# Designing a nanobody against fibronectin binding protein A

A tyrosine on a helix of fibronectin binding protein A, from Bacillota, is the landmark of this site. The starting nanobody gathers several side chains around it, while its CDR3 loop pairs with a nearby target strand.

Target: MILVGKNNKQNDYLTNKLARNQELWFHVKDLPGSHVVIQSTEPDETSIQEAAMIAAYYSKARLSGSVPVDATLVKNVKKPNGSKPGYVIYDNQTTYFTTPDEDTVLKLREA

Starting nanobody: QVQLQESGGGLVQAGGSLRLSCAASGSTSRINDMGWYRQAPGKEREFVAGITNRGNTNYADSVKGRFTISRDNDTVYLQMNSLKPEDTAVYYCAAVVIYGLRLLELDFYWGQGTQVTVSS

This is the structural model for those sequences.
């Protein structure tokens, strides 16, 4: 129920093709990182905390102790014309601070 | 593990048409979406058209109205009409597989590509 892209093409596809306008989108603030979307229009607080942590884990801040992660609705995320796959601009975000946790990420994969 | 095989490429004059096909094999039950990308020399691979397992389609602006994607099970087709020299590229079939239960990750699988050349 939480989607993550692992490269520019996956991020572009996730954000611009799979995600719906009223779903919540996550990205690490001001650093390279994955796009993360919760597949729900009414996500609970647990899902929000998990998605923020996942975005921090799949980012350049993966080893940091307190990572700012922006969240906004998919409708507020725009791909400028002619931009590279995965490049977006966004607004109306809420910022969450989270610590990447590899053990939790592995458990959420349910291998 | 998904294997994709394209066919139908070739040389065609501007204004002409081609129909590309792509057959998926292997672990195809997890394929969520299929589609086409293309890469011209010196450029990055770009999205052309996609179709979901439920039949919803999406097109790049540059091909809307000229190209039509369709899907029959694990085979996808691209009907390319009113071809222009700018459409010259290697066309790659792509399959999107989504893994997981709580955390969903995407994988892309690619074919080897088929050359489309549009002469003036």
């Amino acid at each position: 129920m939480i989607l993550v892209g692992k490269n520019n093409k996956q991020n572009d596809y996730l954000t611009n093709k799979l995600a719906r306008n009223q779903e919540l989108w996550f990205h690490v603030k001001d650093l390279p990182g994955s796009h993360v979307v919760i597949q729900s229009t009414e996500p609970d607080e647990t899902s929000i905390q998990e998605a923020a942590m996942i975005a921090a884990y799949y980012s350049k801040a993966r080893l940091s102790g307190s990572v700012p992660v922006d969240a906004t609705l998919v409708k507020n995320v725009k791909k400028p014309n002619g931009s590279k796959p995965g490049y977006v601009i966004y607004d109306n975000q809420t910022t969450y601070f989270t610590t990447p946790d590899e053990d939790t990420v592995l458990k959420l994969r349910e291998a | 593990q998904v294997q994709l095989q394209e066919s139908g490429g070739g040389l065609v004059q501007a204004g002409g048409s081609l129909r590309l096909s792509c057959a998926a094999s292997g672990s195809t039950s997890r394929i969520n979406d299929m589609g086409w990308y293309r890469q011209a020399p010196g450029k990055e691979r770009e999205f052309v058209a996609g179709i979901t397992n439920r039949g919803n389609t999406n097109y790049a602006d540059s091909v809307k109205g000229r190209f039509t994607i369709s899907r029959d099970n694990d085979t996808v087709y691209l009907q390319m009409n009113s071809l222009k020299p700018e459409d010259t590229a290697v066309y790659y079939c792509a399959a999107v597989v989504i893994y997981g239960l709580r955390l969903l990750e995407l994988d892309f699988y690619w074919g080897q590509g088929t050359q489309v050349t549009v002469s003036s």

All structures and outcomes here come from computer prediction, not measurement. Numbering is sequential along each chain, rather than following an antibody scheme. Mutations are always in the nanobody, and each trial is compared with the incumbent, the best design so far.

## Trial 1

Problem: V96 and F108 in CDR3 both rest against that tyrosine, target Y13. F108 also meets target Q10, while I98 grazes target L3 and L18. What does V96D+I98F+F108L do?

Solution: Predicted binding is far weaker, with no reliable pose, so the starting design stays. Burying a charge beside Y13 may be costly, but the mutations cannot be judged separately.

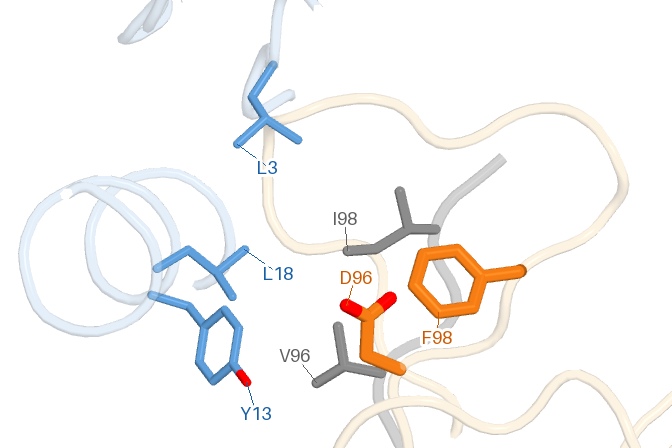
I98F and V96D near target L3, Y13 and L18, overlaid on the earlier design's pose, with old side chains gray, new ones orange and target residues blue. Dashes in these pictures mark polar contacts in a single prediction; the description keeps to bonds found in a majority of the models.

## Trial 2

Problem: V96 lies against target Y13. How does V96I, one carbon larger, fare?

Solution: It outperforms in silico and becomes the incumbent. I96 keeps the Y13 contact, and binder L106 now reaches target L18. The extra carbon probably fills the space beside the ring more snugly.

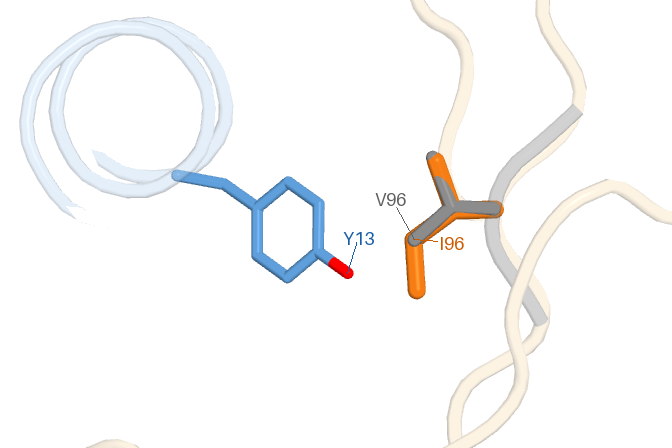
V96I beside target Y13.

## Trial 3

Problem: E105 in CDR3 forms salt bridges with target K6 and R109, hydrogen-bonds to target Y58 and touches target V4. What follows from E105W?

Solution: The predicted effect is negative, and the mutation is dropped. Tryptophan leans on K6 and R109 without the polar bonds, and binder L103 loses its backbone bond to target L108. This basic patch appears to favor an acid.

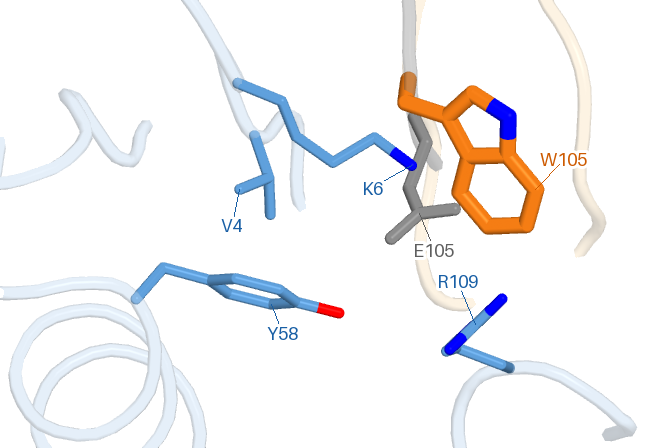
E105W among target V4, K6, Y58 and R109.

## Trial 4

Problem: L106 in CDR3 contacts target Q10, L14 and L18, and its backbone hydrogen-bonds to Q10. What happens with L106V?

Solution: The variant is less likely to bind, by the model, and is set aside. The backbone bond survives and binder D107 gains a bond to Q10, but the packing disappears. Valine seems too short to reach the target leucines.

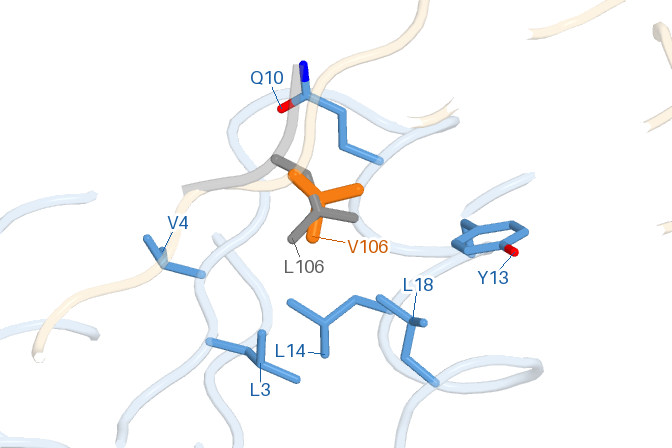
L106V with target Q10, L14, L18 and their neighbors.

## Trial 5

Problem: L104 in CDR3 nestles against target M1 and L3 and pairs its backbone with target I2 and V4. What does the isomeric swap L104I do?

Solution: It underperforms badly in silico, leaving no trustworthy pose, and is discarded. Isoleucine branches closer to the backbone, which may crowd the strand pairing despite its similar hydrophobicity.

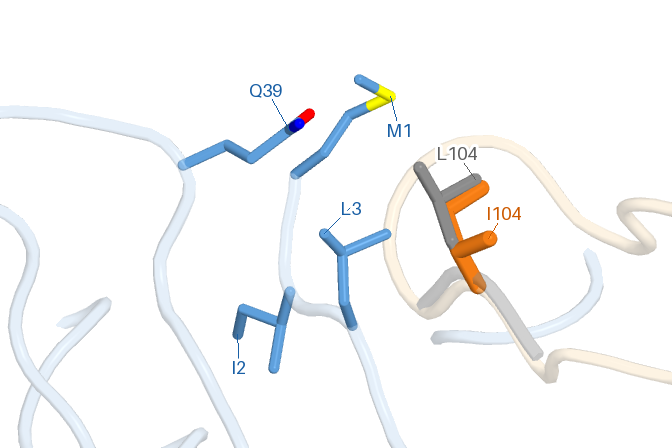
L104I near target M1, I2, L3 and Q39.

## Trial 6

Problem: D33 in CDR1 touches and hydrogen-bonds to target Y13, while E105 bridges target K6 and R109. How does D33Q+E105M compare?

Solution: Predicted binding is weaker, so the incumbent stands. Q33 preserves both Y13 interactions, whereas M105 merely packs on target V4 and K6. Binder R102 also loses its bond to target S47, and binder L106 leaves target L18. The missing salt bridges are a plausible cause, though neither mutation is isolated.

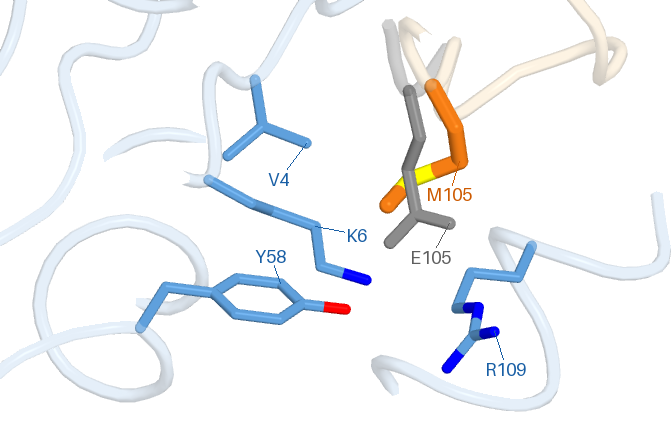
E105M among target V4, K6, Y58 and R109.

## Trial 7

Problem: G100 in CDR3 only brushes target R109. What is the effect of G100H?

Solution: The model finds it far less likely to bind and cannot place it with confidence, so glycine stays. The contacts explain little; the loop may need glycine's small size or backbone freedom.

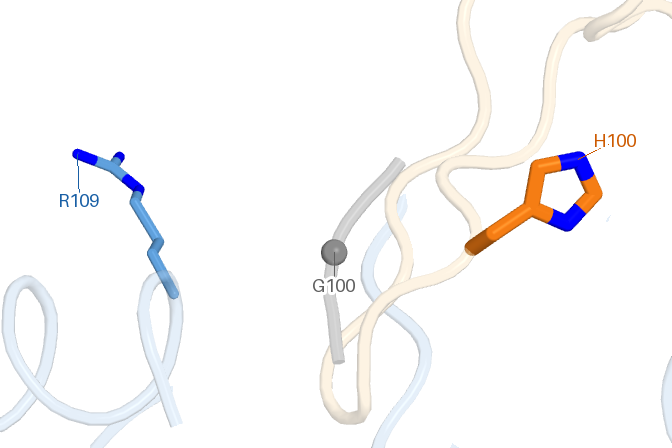
G100H near target R109, overlaid on the earlier design's pose.

## Trial 8

Problem: I98 grazes target L3 and L18. R102 in CDR3 pairs backbones with target I2, and its side chain meets target L108, hydrogen-bonds to target S47 and forms a salt bridge with target E50. What does I98L+R102Y do?

Solution: The predicted effect is positive, and both mutations are kept. L98 remains marginal. Y102 retains the backbone pairing, hydrogen-bonds to E50 and packs on target M1, I2, E50 and L108. Binder L106 adds a backbone bond to target V4, and binder E105 settles against target Y58. A ring with a polar tip plausibly suits this mixed surface, although L98 may contribute.

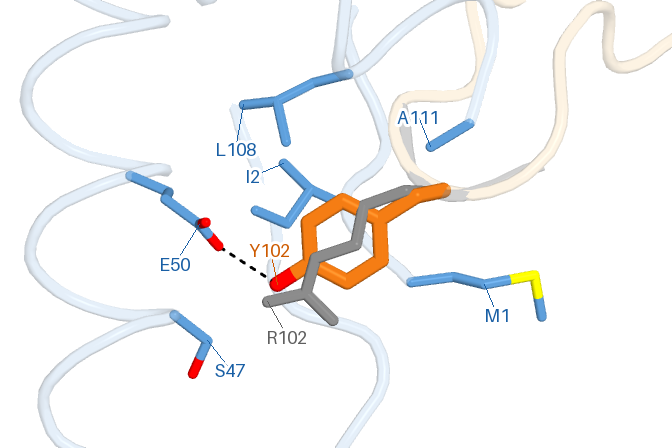
R102Y with target M1, I2, S47, E50, L108 and A111.

## Trial 9

Problem: N56 in CDR2 makes no consistent contact with the target. What comes of N56R?

Solution: Predicted binding is stronger, giving a new incumbent. R56 hydrogen-bonds to the backbone of target K17 and L18, and framework W110 of the binder packs on target K9. Arginine's reach toward the helix end apparently outweighs the like charge of nearby target R20.

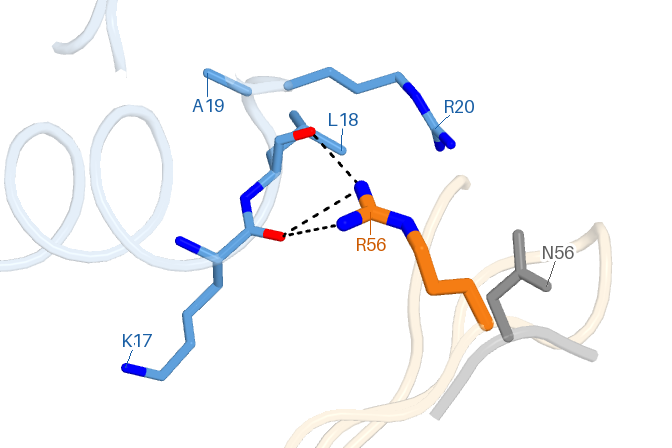
N56R beside target K17, L18, A19 and R20.

## Trial 10

Problem: N58 in CDR2 touches target K17 and hydrogen-bonds to its backbone. How does N58E fare?

Solution: It underperforms in silico and is not kept. E58 hardly touches K17 and forms no salt bridge, while binder W110 loses target K9. Asparagine can donate a hydrogen bond to a backbone carbonyl and glutamate cannot, which may explain the loss.

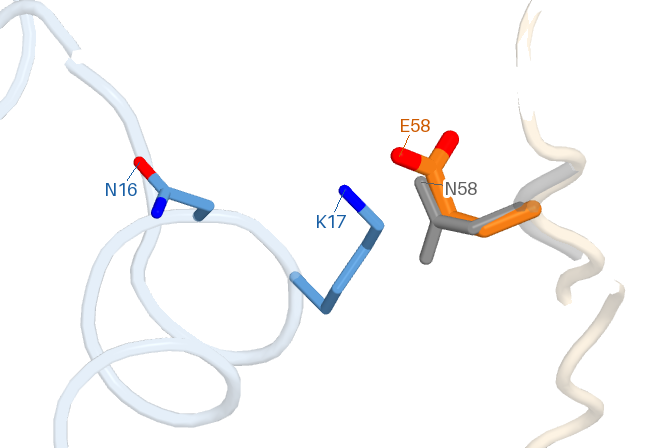
N58E near target N16 and K17.

## Trial 11

Problem: D33 hydrogen-bonds to target Y13, E105 bridges target K6 and R109, and F108 covers target K9, Q10 and Y13. What does D33V+E105Q+F108S do?

Solution: The predicted effect is strongly negative, no dependable pose emerges, and the incumbent remains. Hydrogen bonding, charge pairing and aromatic packing are all put at risk together, so no single mutation can be blamed.

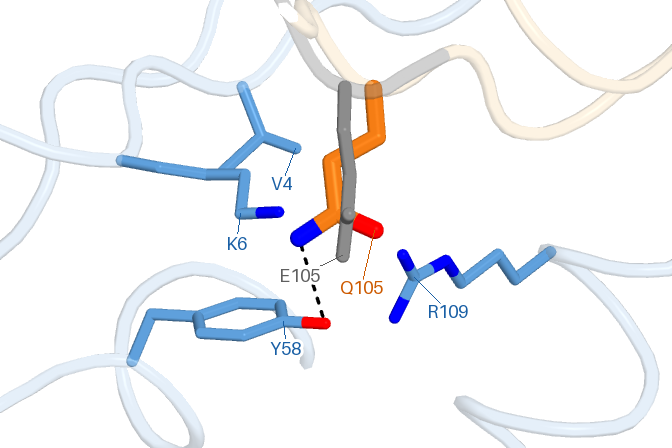
E105Q among target V4, K6, Y58 and R109.

## Trial 12

Problem: R54 in CDR2 has no lasting target contact. What does the charge reversal R54D bring?

Solution: By the model, the variant is more likely to bind, and it takes over as incumbent. D54 forms a salt bridge with target R20, probably also offsetting the positive charge that binder R56 places nearby.

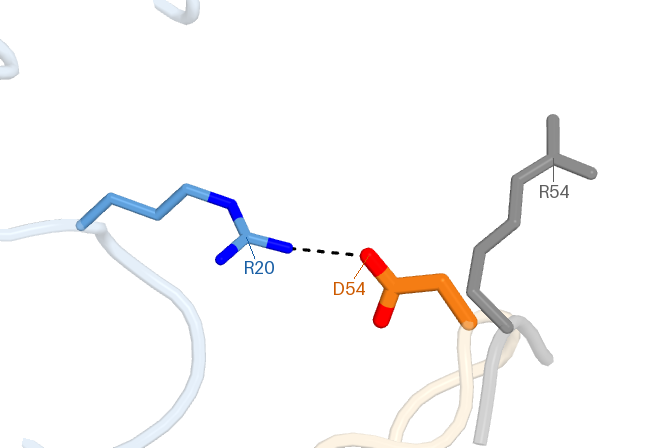
R54D beside target R20.

## Trial 13

Problem: D107 in CDR3 hydrogen-bonds to target Q10. What follows from D107E?

Solution: Predicted binding is essentially unchanged, so aspartate stays. E107 keeps the Q10 bond and adds a salt bridge to target K6. That bridge may add little because binder E105 already pairs with this lysine.

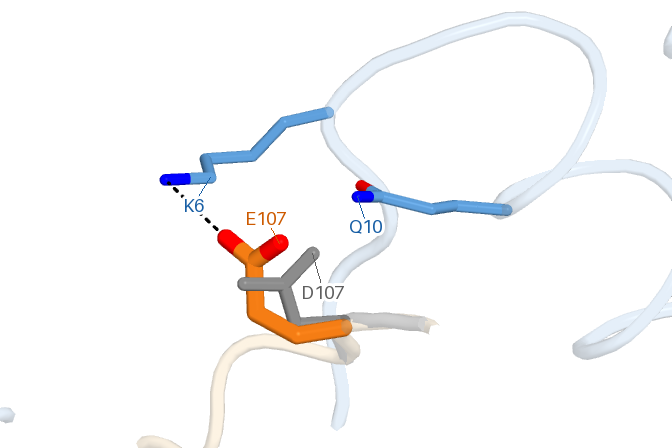
D107E with target K6 and Q10.

## Trial 14

Problem: D54 bridges target R20, I96 rests on target Y13, and L98 now touches target L3. How does D54E+I96V+L98K compare?

Solution: It underperforms by a wide margin in silico and is dropped. E54 loses the bridge, while V96 and K98 keep their partners. Binder N58 and D107 lose their bonds to target K17 and Q10, respectively. The missing bridge, the smaller valine and a charge beside L3 could each contribute.

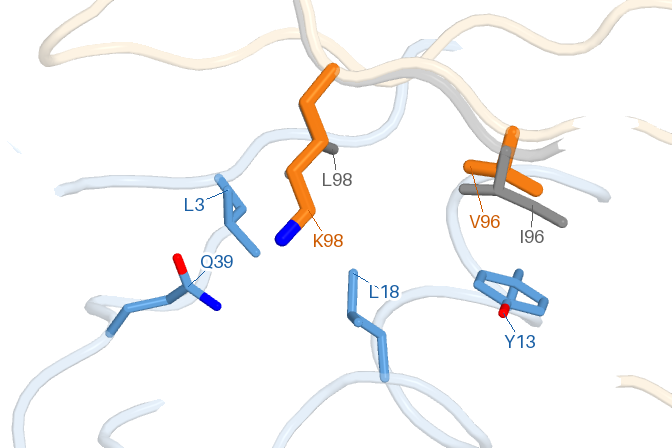
L98K and I96V near target L3, Y13, L18 and Q39.

## Trial 15

Problem: G100 skims target R109, L104 lies along target M1 through V4, and F108 covers target K9, Q10 and Y13. What happens with G100E+L104N+F108Y?

Solution: Predicted binding is much weaker, without a credible pose, and none of the mutations is kept. Positions 100 and 104 each proved sensitive alone, so this says little about Y108 in the binder.

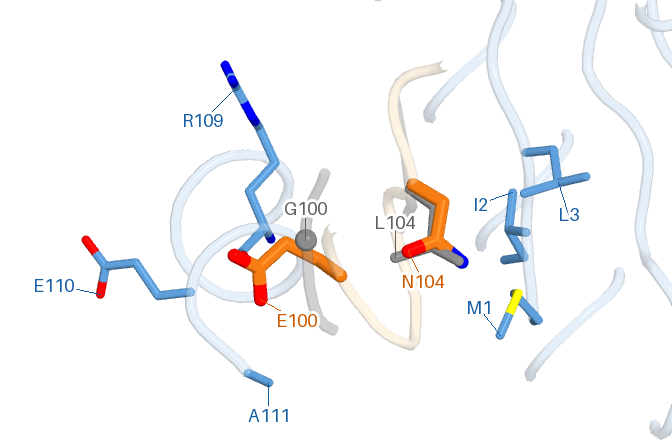
L104N and G100E near target M1, I2, L3, R109, E110 and A111.

## Trial 16

Problem: I96 sits against target Y13. What is the effect of I96Y?

Solution: The variant is far less likely to bind, by the model, and isoleucine stays. Y96 still meets Y13, but binder L106 trades target L14 for Y13, and binder N58 loses its bond to target K17. The ring seems too bulky for a space that suits isoleucine.

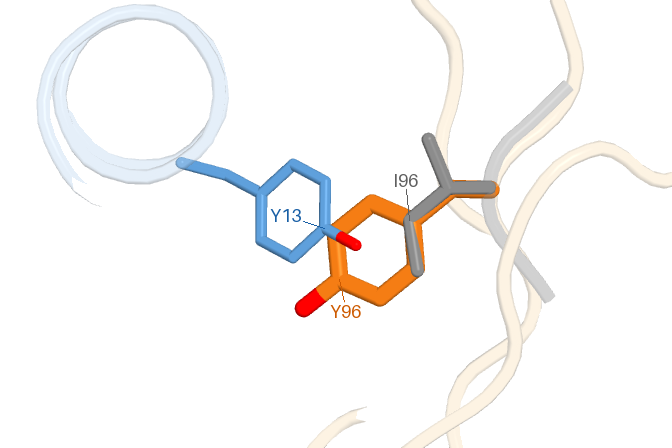
I96Y beside target Y13.

## Trial 17

Problem: In CDR3, Y99 has no steady partner, and D107 hydrogen-bonds to target Q10. L101 touches target E110 and A111 and pairs backbones with target R109. What does Y99R+L101G+D107E do?

Solution: It outperforms in silico, and all three mutations carry forward. R99 finds no steady partner either, G101 keeps only the backbone bond, and E107 just brushes Q10. Binder Y37 gains contact with target K9, while binder Y102 and E105 stop packing on target E50 and R109, respectively. These contacts do not explain the gain. D107E alone was neutral earlier, hinting at the other mutations, perhaps through loop shape.

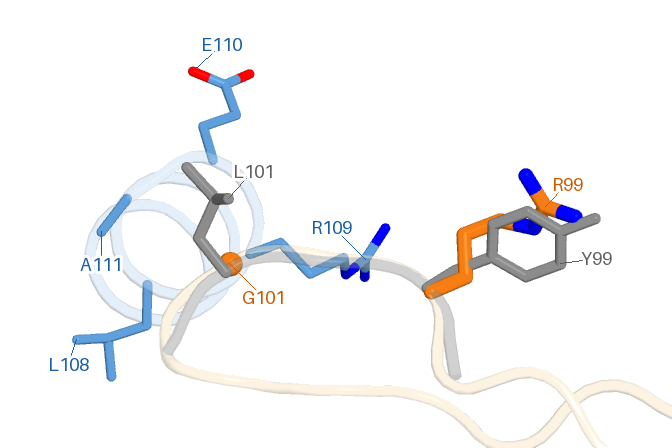
L101G and Y99R near target L108, R109, E110 and A111.

## Trial 18

Problem: D33 touches and hydrogen-bonds to target Y13. What comes of D33R?

Solution: The predicted effect is sharply negative, so the incumbent holds. R33 touches Y13 without the hydrogen bond. Binder Y37, F47 and D54 lose their contacts with target K9, Y13 and R20, respectively, although binder E105 regains packing on target R109. A long, positive side chain probably fits poorly against this lysine-bearing helix.

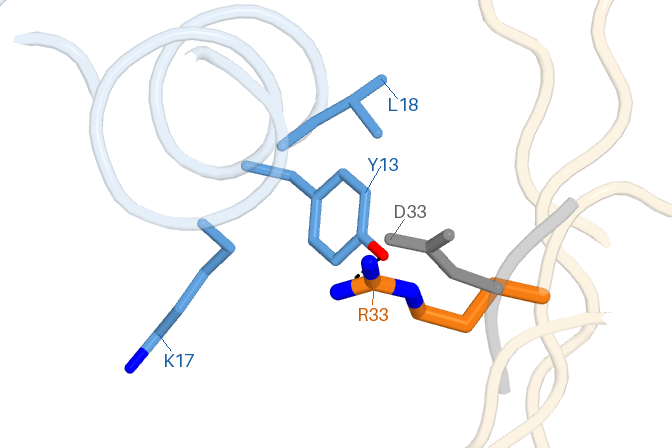
D33R near target Y13, K17 and L18.

## The best design

The design from trial 17 is the best overall, carrying R54D+N56R+V96I+I98L+Y99R+L101G+R102Y+D107E. Its predicted binding is far stronger than the starting design's, and its interface is modelled with confidence.

Final nanobody: QVQLQESGGGLVQAGGSLRLSCAASGSTSRINDMGWYRQAPGKEREFVAGITNDGRTNYADSVKGRFTISRDNDTVYLQMNSLKPEDTAVYYCAAIVLRGGYLLELEFYWGQGTQVTVSS

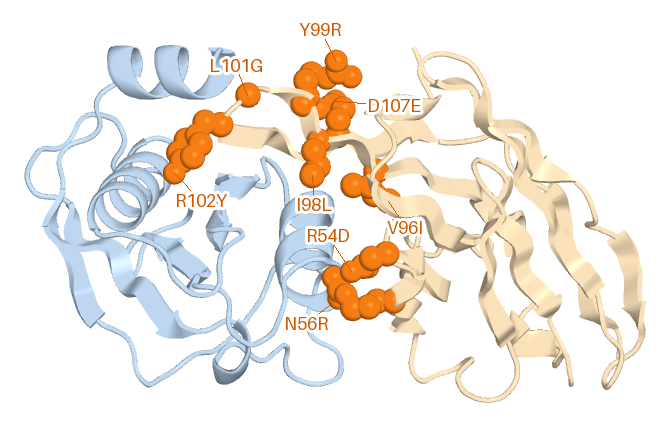
The final complex, with the target pale blue, the binder pale orange and side chains that differ from the start as orange spheres.

## What this target wants

The predictions favor a CDR3 that pairs its backbone with target I2 through V4. Binder Y102 offers a ring with a polar tip, L103 contacts a hydrophobic patch including target I54 and L108, and leucines at 104 and 106 provide shape and reach. E105 supplies an acid for target K6 and R109, while G100 probably lets the loop fit.

Around target Y13, the model favors binder I96, a hydrogen-bonding D33 and the retained F108, which was never mutated alone. In CDR2, it favors R56 and N58 for the target backbone at K17 and L18, with D54 facing target R20.

The predictions argue against an aromatic ring at binder position 96, isoleucine at 104, valine at 106, replacing G100, removing the charge at 105, glutamate at 58 and arginine at 33.